Student: The target is a globin domain-containing protein from Rhodocyclales.

Target sequence: MKAEQIRLIRANWEEIHPNARLAGRLFYTKLFLIEPSLSAHFRHNAEEQTQRLMRALGIAVYGLGQPRVLAPLLHNLAEHHAMAGVKGSHYDAVGKALLWTLKIVLGEKFTEEAAHAWEHLYAGITRTLRDATRDEAAGAVALRAAA

Starting minibinder: MSEKEKTFDEVIEMLKKANDEDSAKLAKDLKEFKEDYEEDKKNGKLDIFSKMLFSLIVGIIANLVKEQ

The predicted pose of the binder on its target:
């Protein structure tokens, strides 16, 4: 990811952060319109779920300049990467809802260049998740073979 | 495995000592994520939305490391 794309994403995030409650409401409204099955698990505490979303996005945005600091955490996180019931279509719906929310909240500040930067980031994340699923299965096989 | 494993607390403390705004915000987000994770683990929460967000964070971190 290029430095200019990181700058655009960071600038957009700083504009979103003061409006986190509105952004969260827009995001979840759109998400459940695209993927209604997710609404069954969103029973109460929309504010808590908004905070969790902002936290995940914050990790992505602020981690873009510091990936080396995050690398030591991967082993800890891999222990709980059992994602039974989560589908690729769920991540597609999240990406669509996110981009729609950014466009609405940011208006003219959400340029075509900014939209491309966010799409590139999110496509990388979903590709990495797909690859990690395959690597997890391959790693389990390789671990047994090595033993 | 070329990187030495660290706990969330160790990484959070490293970020706090970096003494810059981005590191402080990342430390705050990681601390709150850790707290949610530990609470969900204790309570045995298995709702698909929580799993999706947790998996998203894993994918974010793995993608950022891979892009180096």

Tutor: All structures and outcomes here are computational predictions, and none comes from an assay.

Student: What happens in the first trial, with Y37W, K45E and D47F in the binder?

Tutor: The trio is predicted to impair binding, so the starting design remains the parent sequence. W37 hydrogen-bonds to target H80, E45 forms a salt bridge with target R43, and loop residue 47 moves from target H41 to R43. However, binder D36 loses its salt bridge to target R52, which may outweigh those gains.

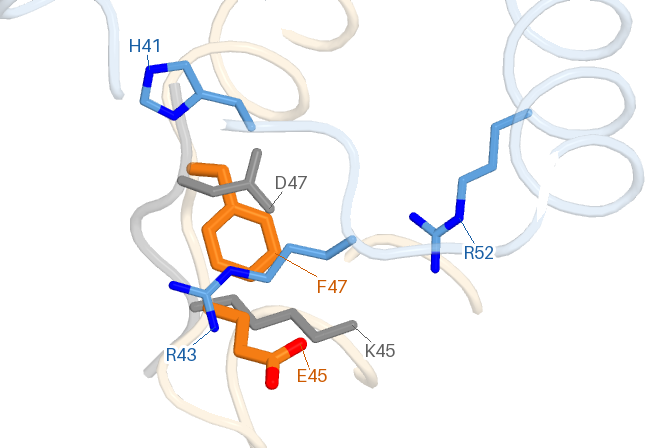
D47F and K45E near target H41, R43 and R52, with old side chains gray, new ones orange and target residues blue. These views use one predicted model apiece and draw its polar contacts as dashes; only those that persist from model to model count as bonds in the text.

Student: And Y37W with K6L and K41I?

Tutor: This combination outperforms the parent sequence in silico and replaces it. Loop residue 6 keeps its contact and backbone hydrogen bond with target P72. In helix 2, W37 only grazes target H80 and M83, and I41 has no lasting partner. The contacts don't explain the gain, and no single change can take the credit.

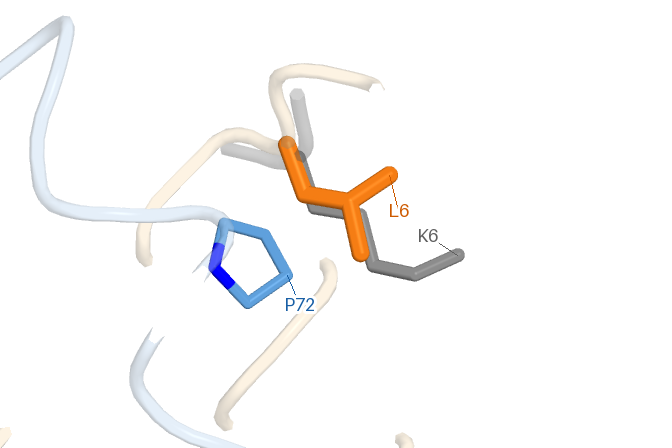
K6L beside target P72.

Student: What about L26I, L46F and A62E?

Tutor: The modelled interface deteriorates sharply, and they are dropped. In helix 2, residue 26 trades target I59 for G63, while loop residue F46 finds no partner. In helix 3, E62 brings a charge against target L74 and T128, plausibly a costly setting for it. The bridge from binder D36 to target R52 also breaks.

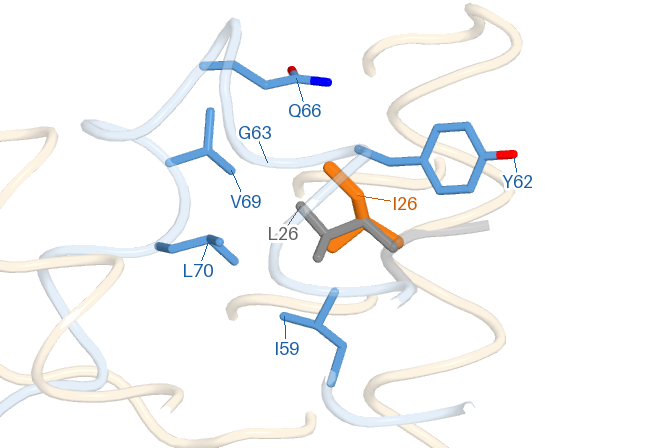
L26I among target I59, Y62, G63, Q66 and L70.

Student: How does F54Y fare in helix 3?

Tutor: Predicted binding is essentially unchanged, so F54 stays. Phenylalanine rests against target L77, H80 and H81, whereas tyrosine leaves them and just brushes target R52. New contacts elsewhere, including binder F49 with target L38, may compensate.

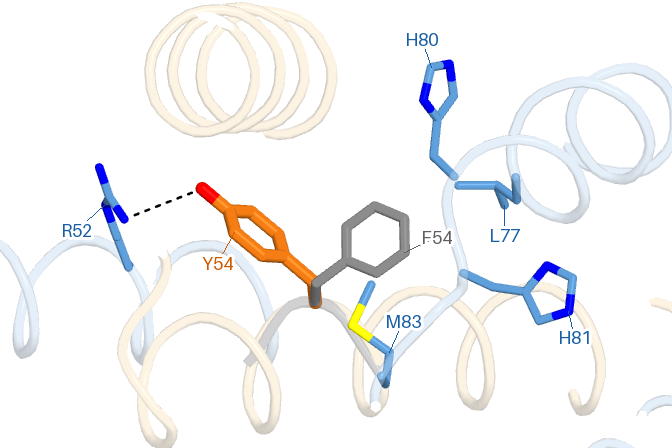
F54Y with target R52, L77, H80 and H81.

Student: And F8M in helix 1?

Tutor: It performs on a par with the parent sequence in silico and is not kept. Methionine retains target L73 but loses L77, suggesting that a flexible hydrophobic chain can stand in for the ring.

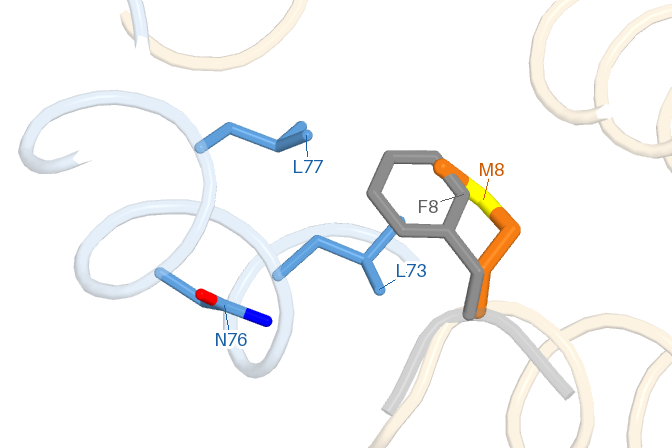
F8M near target L73, N76 and L77.

Student: What does S55A do in helix 3?

Tutor: The modelled interface holds level, and serine stays. Its hydrogen bond to target H81 and contact with Y91 give way to alanine touching target M83. That hydrogen bond therefore looks dispensable.

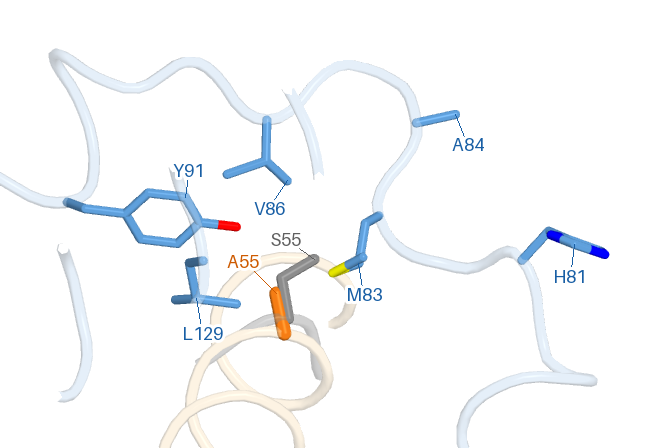
S55A near target H81, M83 and Y91.

Student: What about I61E, in the same helix?

Tutor: It is predicted to destabilize the complex severely and is rejected. Isoleucine nestles among target L70, L74 and L77, while glutamate keeps L70 but shifts toward P67 and A71. Binder F8, F54 and I60 lose contacts too. The likely cause is a charge stripped of water in a greasy site, with no opposite charge to pair with.

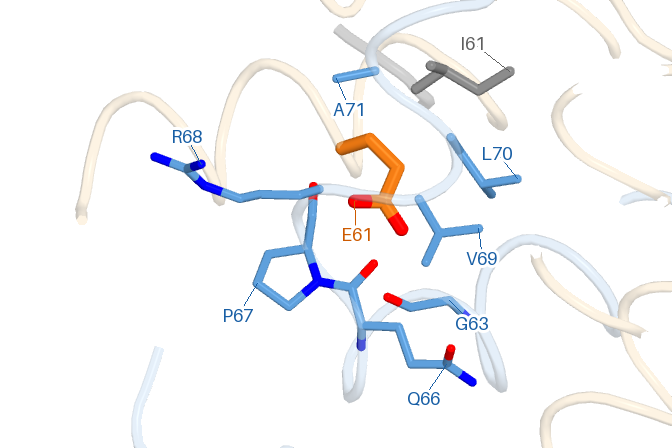
I61E near target P67, L70 and A71.

Student: And L53V, also in helix 3?

Tutor: Predicted binding hardly moves, so leucine is retained. Both side chains lie against target R52, and the shorter one seems sufficient there.

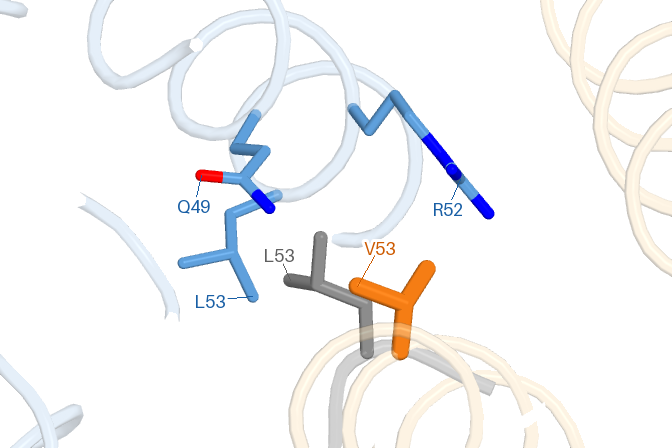
L53V with target Q49, R52 and L53.

Student: How do F8I, I48D and V65F do together?

Tutor: They underperform in silico and are discarded. I8 holds target L73 but not L77. At the start of helix 3, D48 hydrogen-bonds to target H41 but gives up H90. Near its other end, F65 touches only target A71, where valine also reached L70 and L74. Lost nonpolar contact may be responsible, though the effects can't be separated.

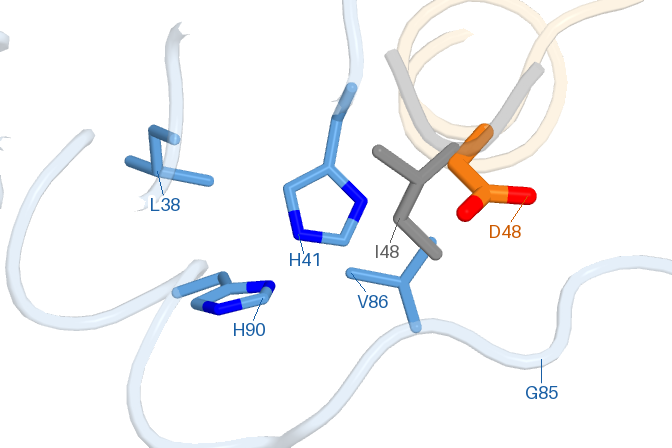
I48D near target L38, H41 and H90.

Student: What about E5T, in the opening loop?

Tutor: It is predicted to leave stability about the same, and E5 stays. Glutamate hydrogen-bonds to target H75, while threonine merely skims P72, H75 and N76. The bond apparently contributes little.

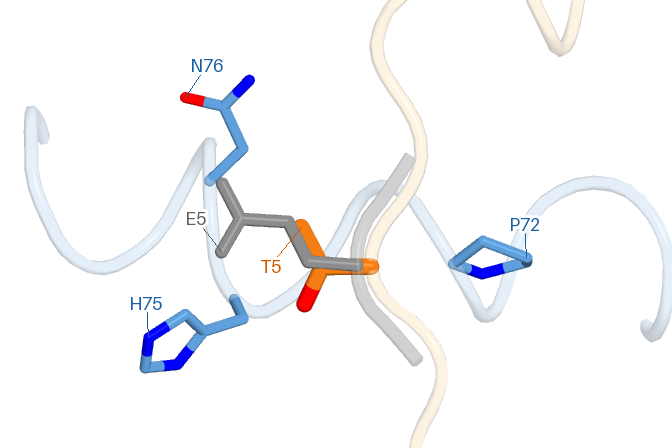
E5T near target P72, H75 and N76.

Student: And L6A next door?

Tutor: It matches the parent sequence in silico, without displacing it. Alanine gives up leucine's snug contact with target P72, but the backbone hydrogen bond survives, so side-chain size seems unimportant here.

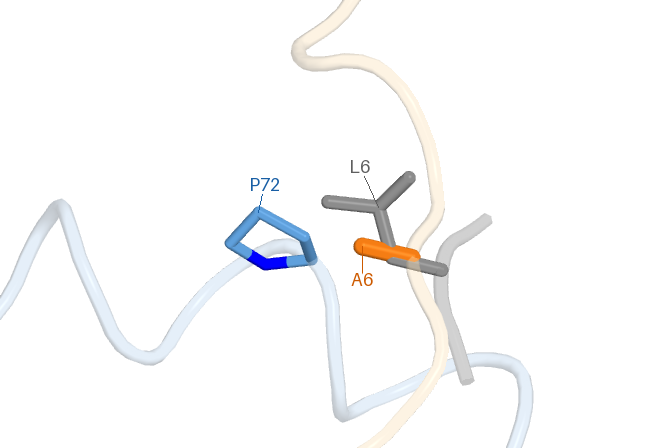
L6A beside target P72.

Student: What comes of K4R, V11T and L64I?

Tutor: The modelled interface neither improves nor deteriorates appreciably, and none is kept. R4 has no stable partner, and T11 meets target L73 as valine did. In helix 3, I64 adds target P67 and L70 to G63 and L64, but binder S23 loses its hydrogen bond to target Q66. Gains and losses may cancel.

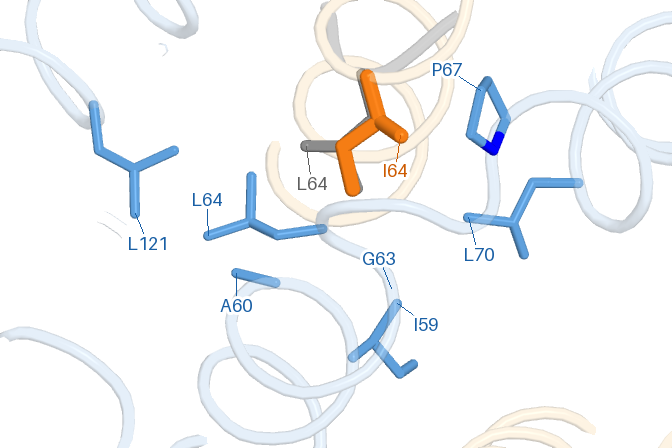
L64I near target G63, L64, P67 and L70.

Student: And M52V, L64V and V65F, all in helix 3?

Tutor: They are predicted to impair binding greatly, so the parent sequence stands. Methionine reaches target L38, V86, Y91 and V94, whereas the shorter V52 misses L38 and V94. V64 slips from target G63 and L64 to P67, and F65 again loses target L70 and L74. The helix probably fits less well at both ends. V65F appears in this trial and an earlier setback, making it suspect, but it is not isolated.

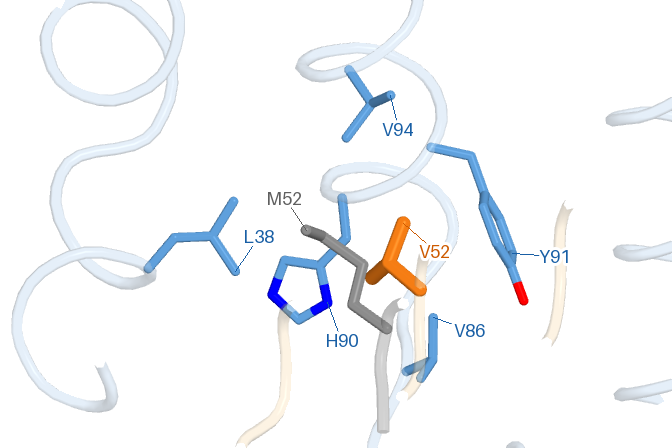
M52V among target L38, V86, Y91 and V94.

Student: What does I57V do, midway along that helix?

Tutor: It is predicted to stabilize the complex and joins the parent sequence. Valine touches target A56 and I59, just as isoleucine did, while binder F33 gains target I59 and binder F49 gains target L38. Removing a carbon may let the helices settle closer. That is tentative, since both gains also accompanied F54Y without benefit.

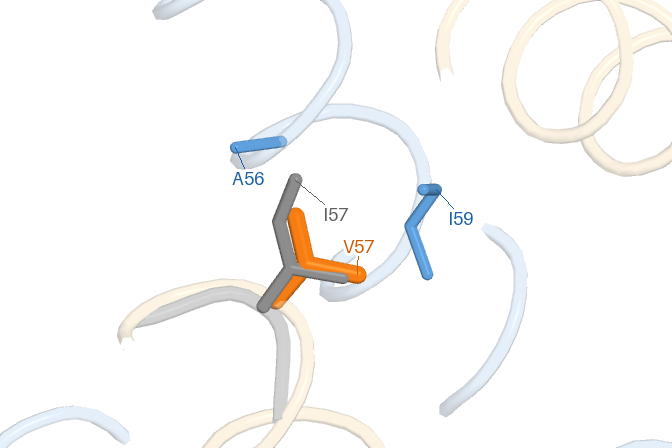
I57V against target A56 and I59.

Student: How about D22E in helix 2?

Tutor: Predicted binding stays similar, and aspartate remains. Either acid forms a salt bridge with target R10 and touches Y62, so the extra length seems to offer nothing.

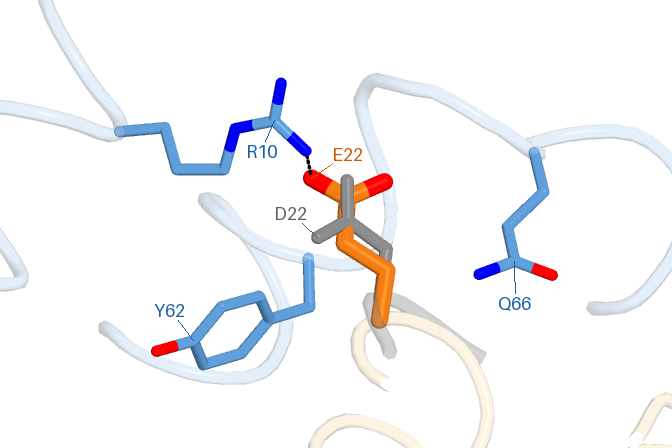
D22E near target R10, Y62 and Q66.

Student: And L46P, in the loop before helix 3?

Tutor: It ties with the parent sequence in silico and is set aside. Neither residue holds a contact with the target, and the loop appears to tolerate proline's rigidity.

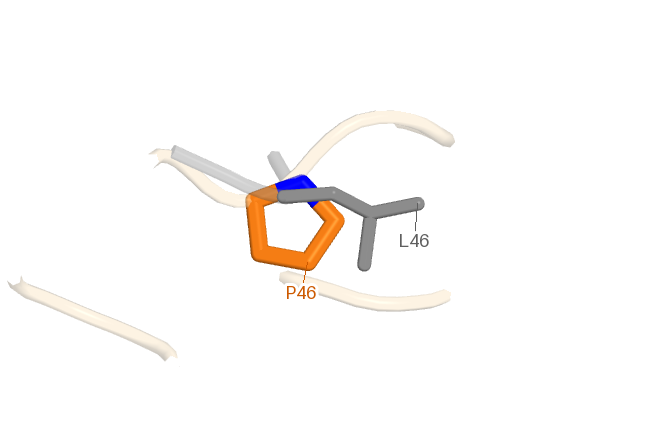
L46P, with no target residue close enough to be drawn.

Student: What about E5P?

Tutor: The modelled interface is much as before, so E5 is kept. Proline still touches target H75 without the hydrogen bond, echoing the lesson of E5T.

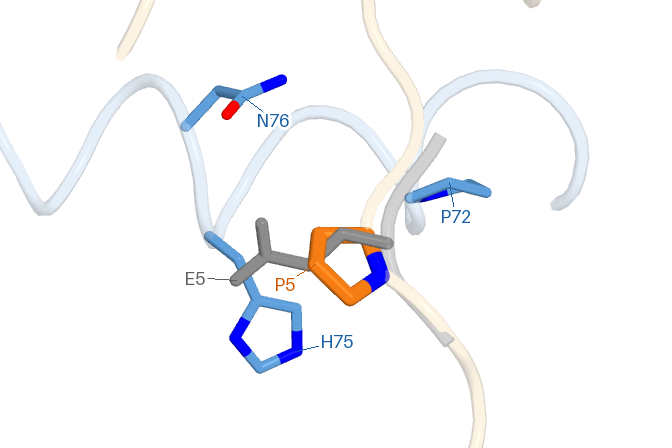
E5P near target P72, H75 and N76.

Student: Which design comes out best?

Tutor: The one carrying K6L, Y37W, K41I and I57V. It far outperforms the starting design in silico, and its interface is predicted with confidence.

Final sequence: MSEKELTFDEVIEMLKKANDEDSAKLAKDLKEFKEDWEEDIKNGKLDIFSKMLFSLVVGIIANLVKEQ

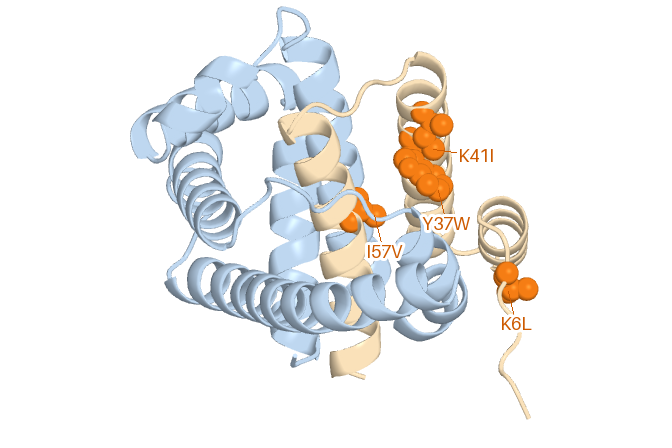
The final complex, with the target pale blue, the binder pale orange and side chains that differ from the start as orange spheres.

Student: So what does this target want from a binder?

Tutor: The predictions favor a well-fitted hydrophobic face on helix 3. Position 61 gives the clearest evidence, wanting a nonpolar side chain against target L70 and L74. At 57, valine is preferred to isoleucine beside target A56 and I59. Binder I48, F49 and M52 cover the patch around target L38, H41 and V86, while binder L64 and V65 cover target G63, A71 and L74. Binder L26, L30 and F33 add nonpolar contact with target I59.

Around that core, the models pair binder D22 with target R10, binder K25 with target E14, and binder E32, D36 and D40 with target R52 and R55. Binder positions 5, 6, 8, 46 and 53 to 55 tolerate the single changes tried.

Above all, the predictions argue against burying a charge at 61. With less certainty, because those changes came in groups, they discourage acids at 48 and 62, shrinking 52 or 64, and a bulky ring at 65.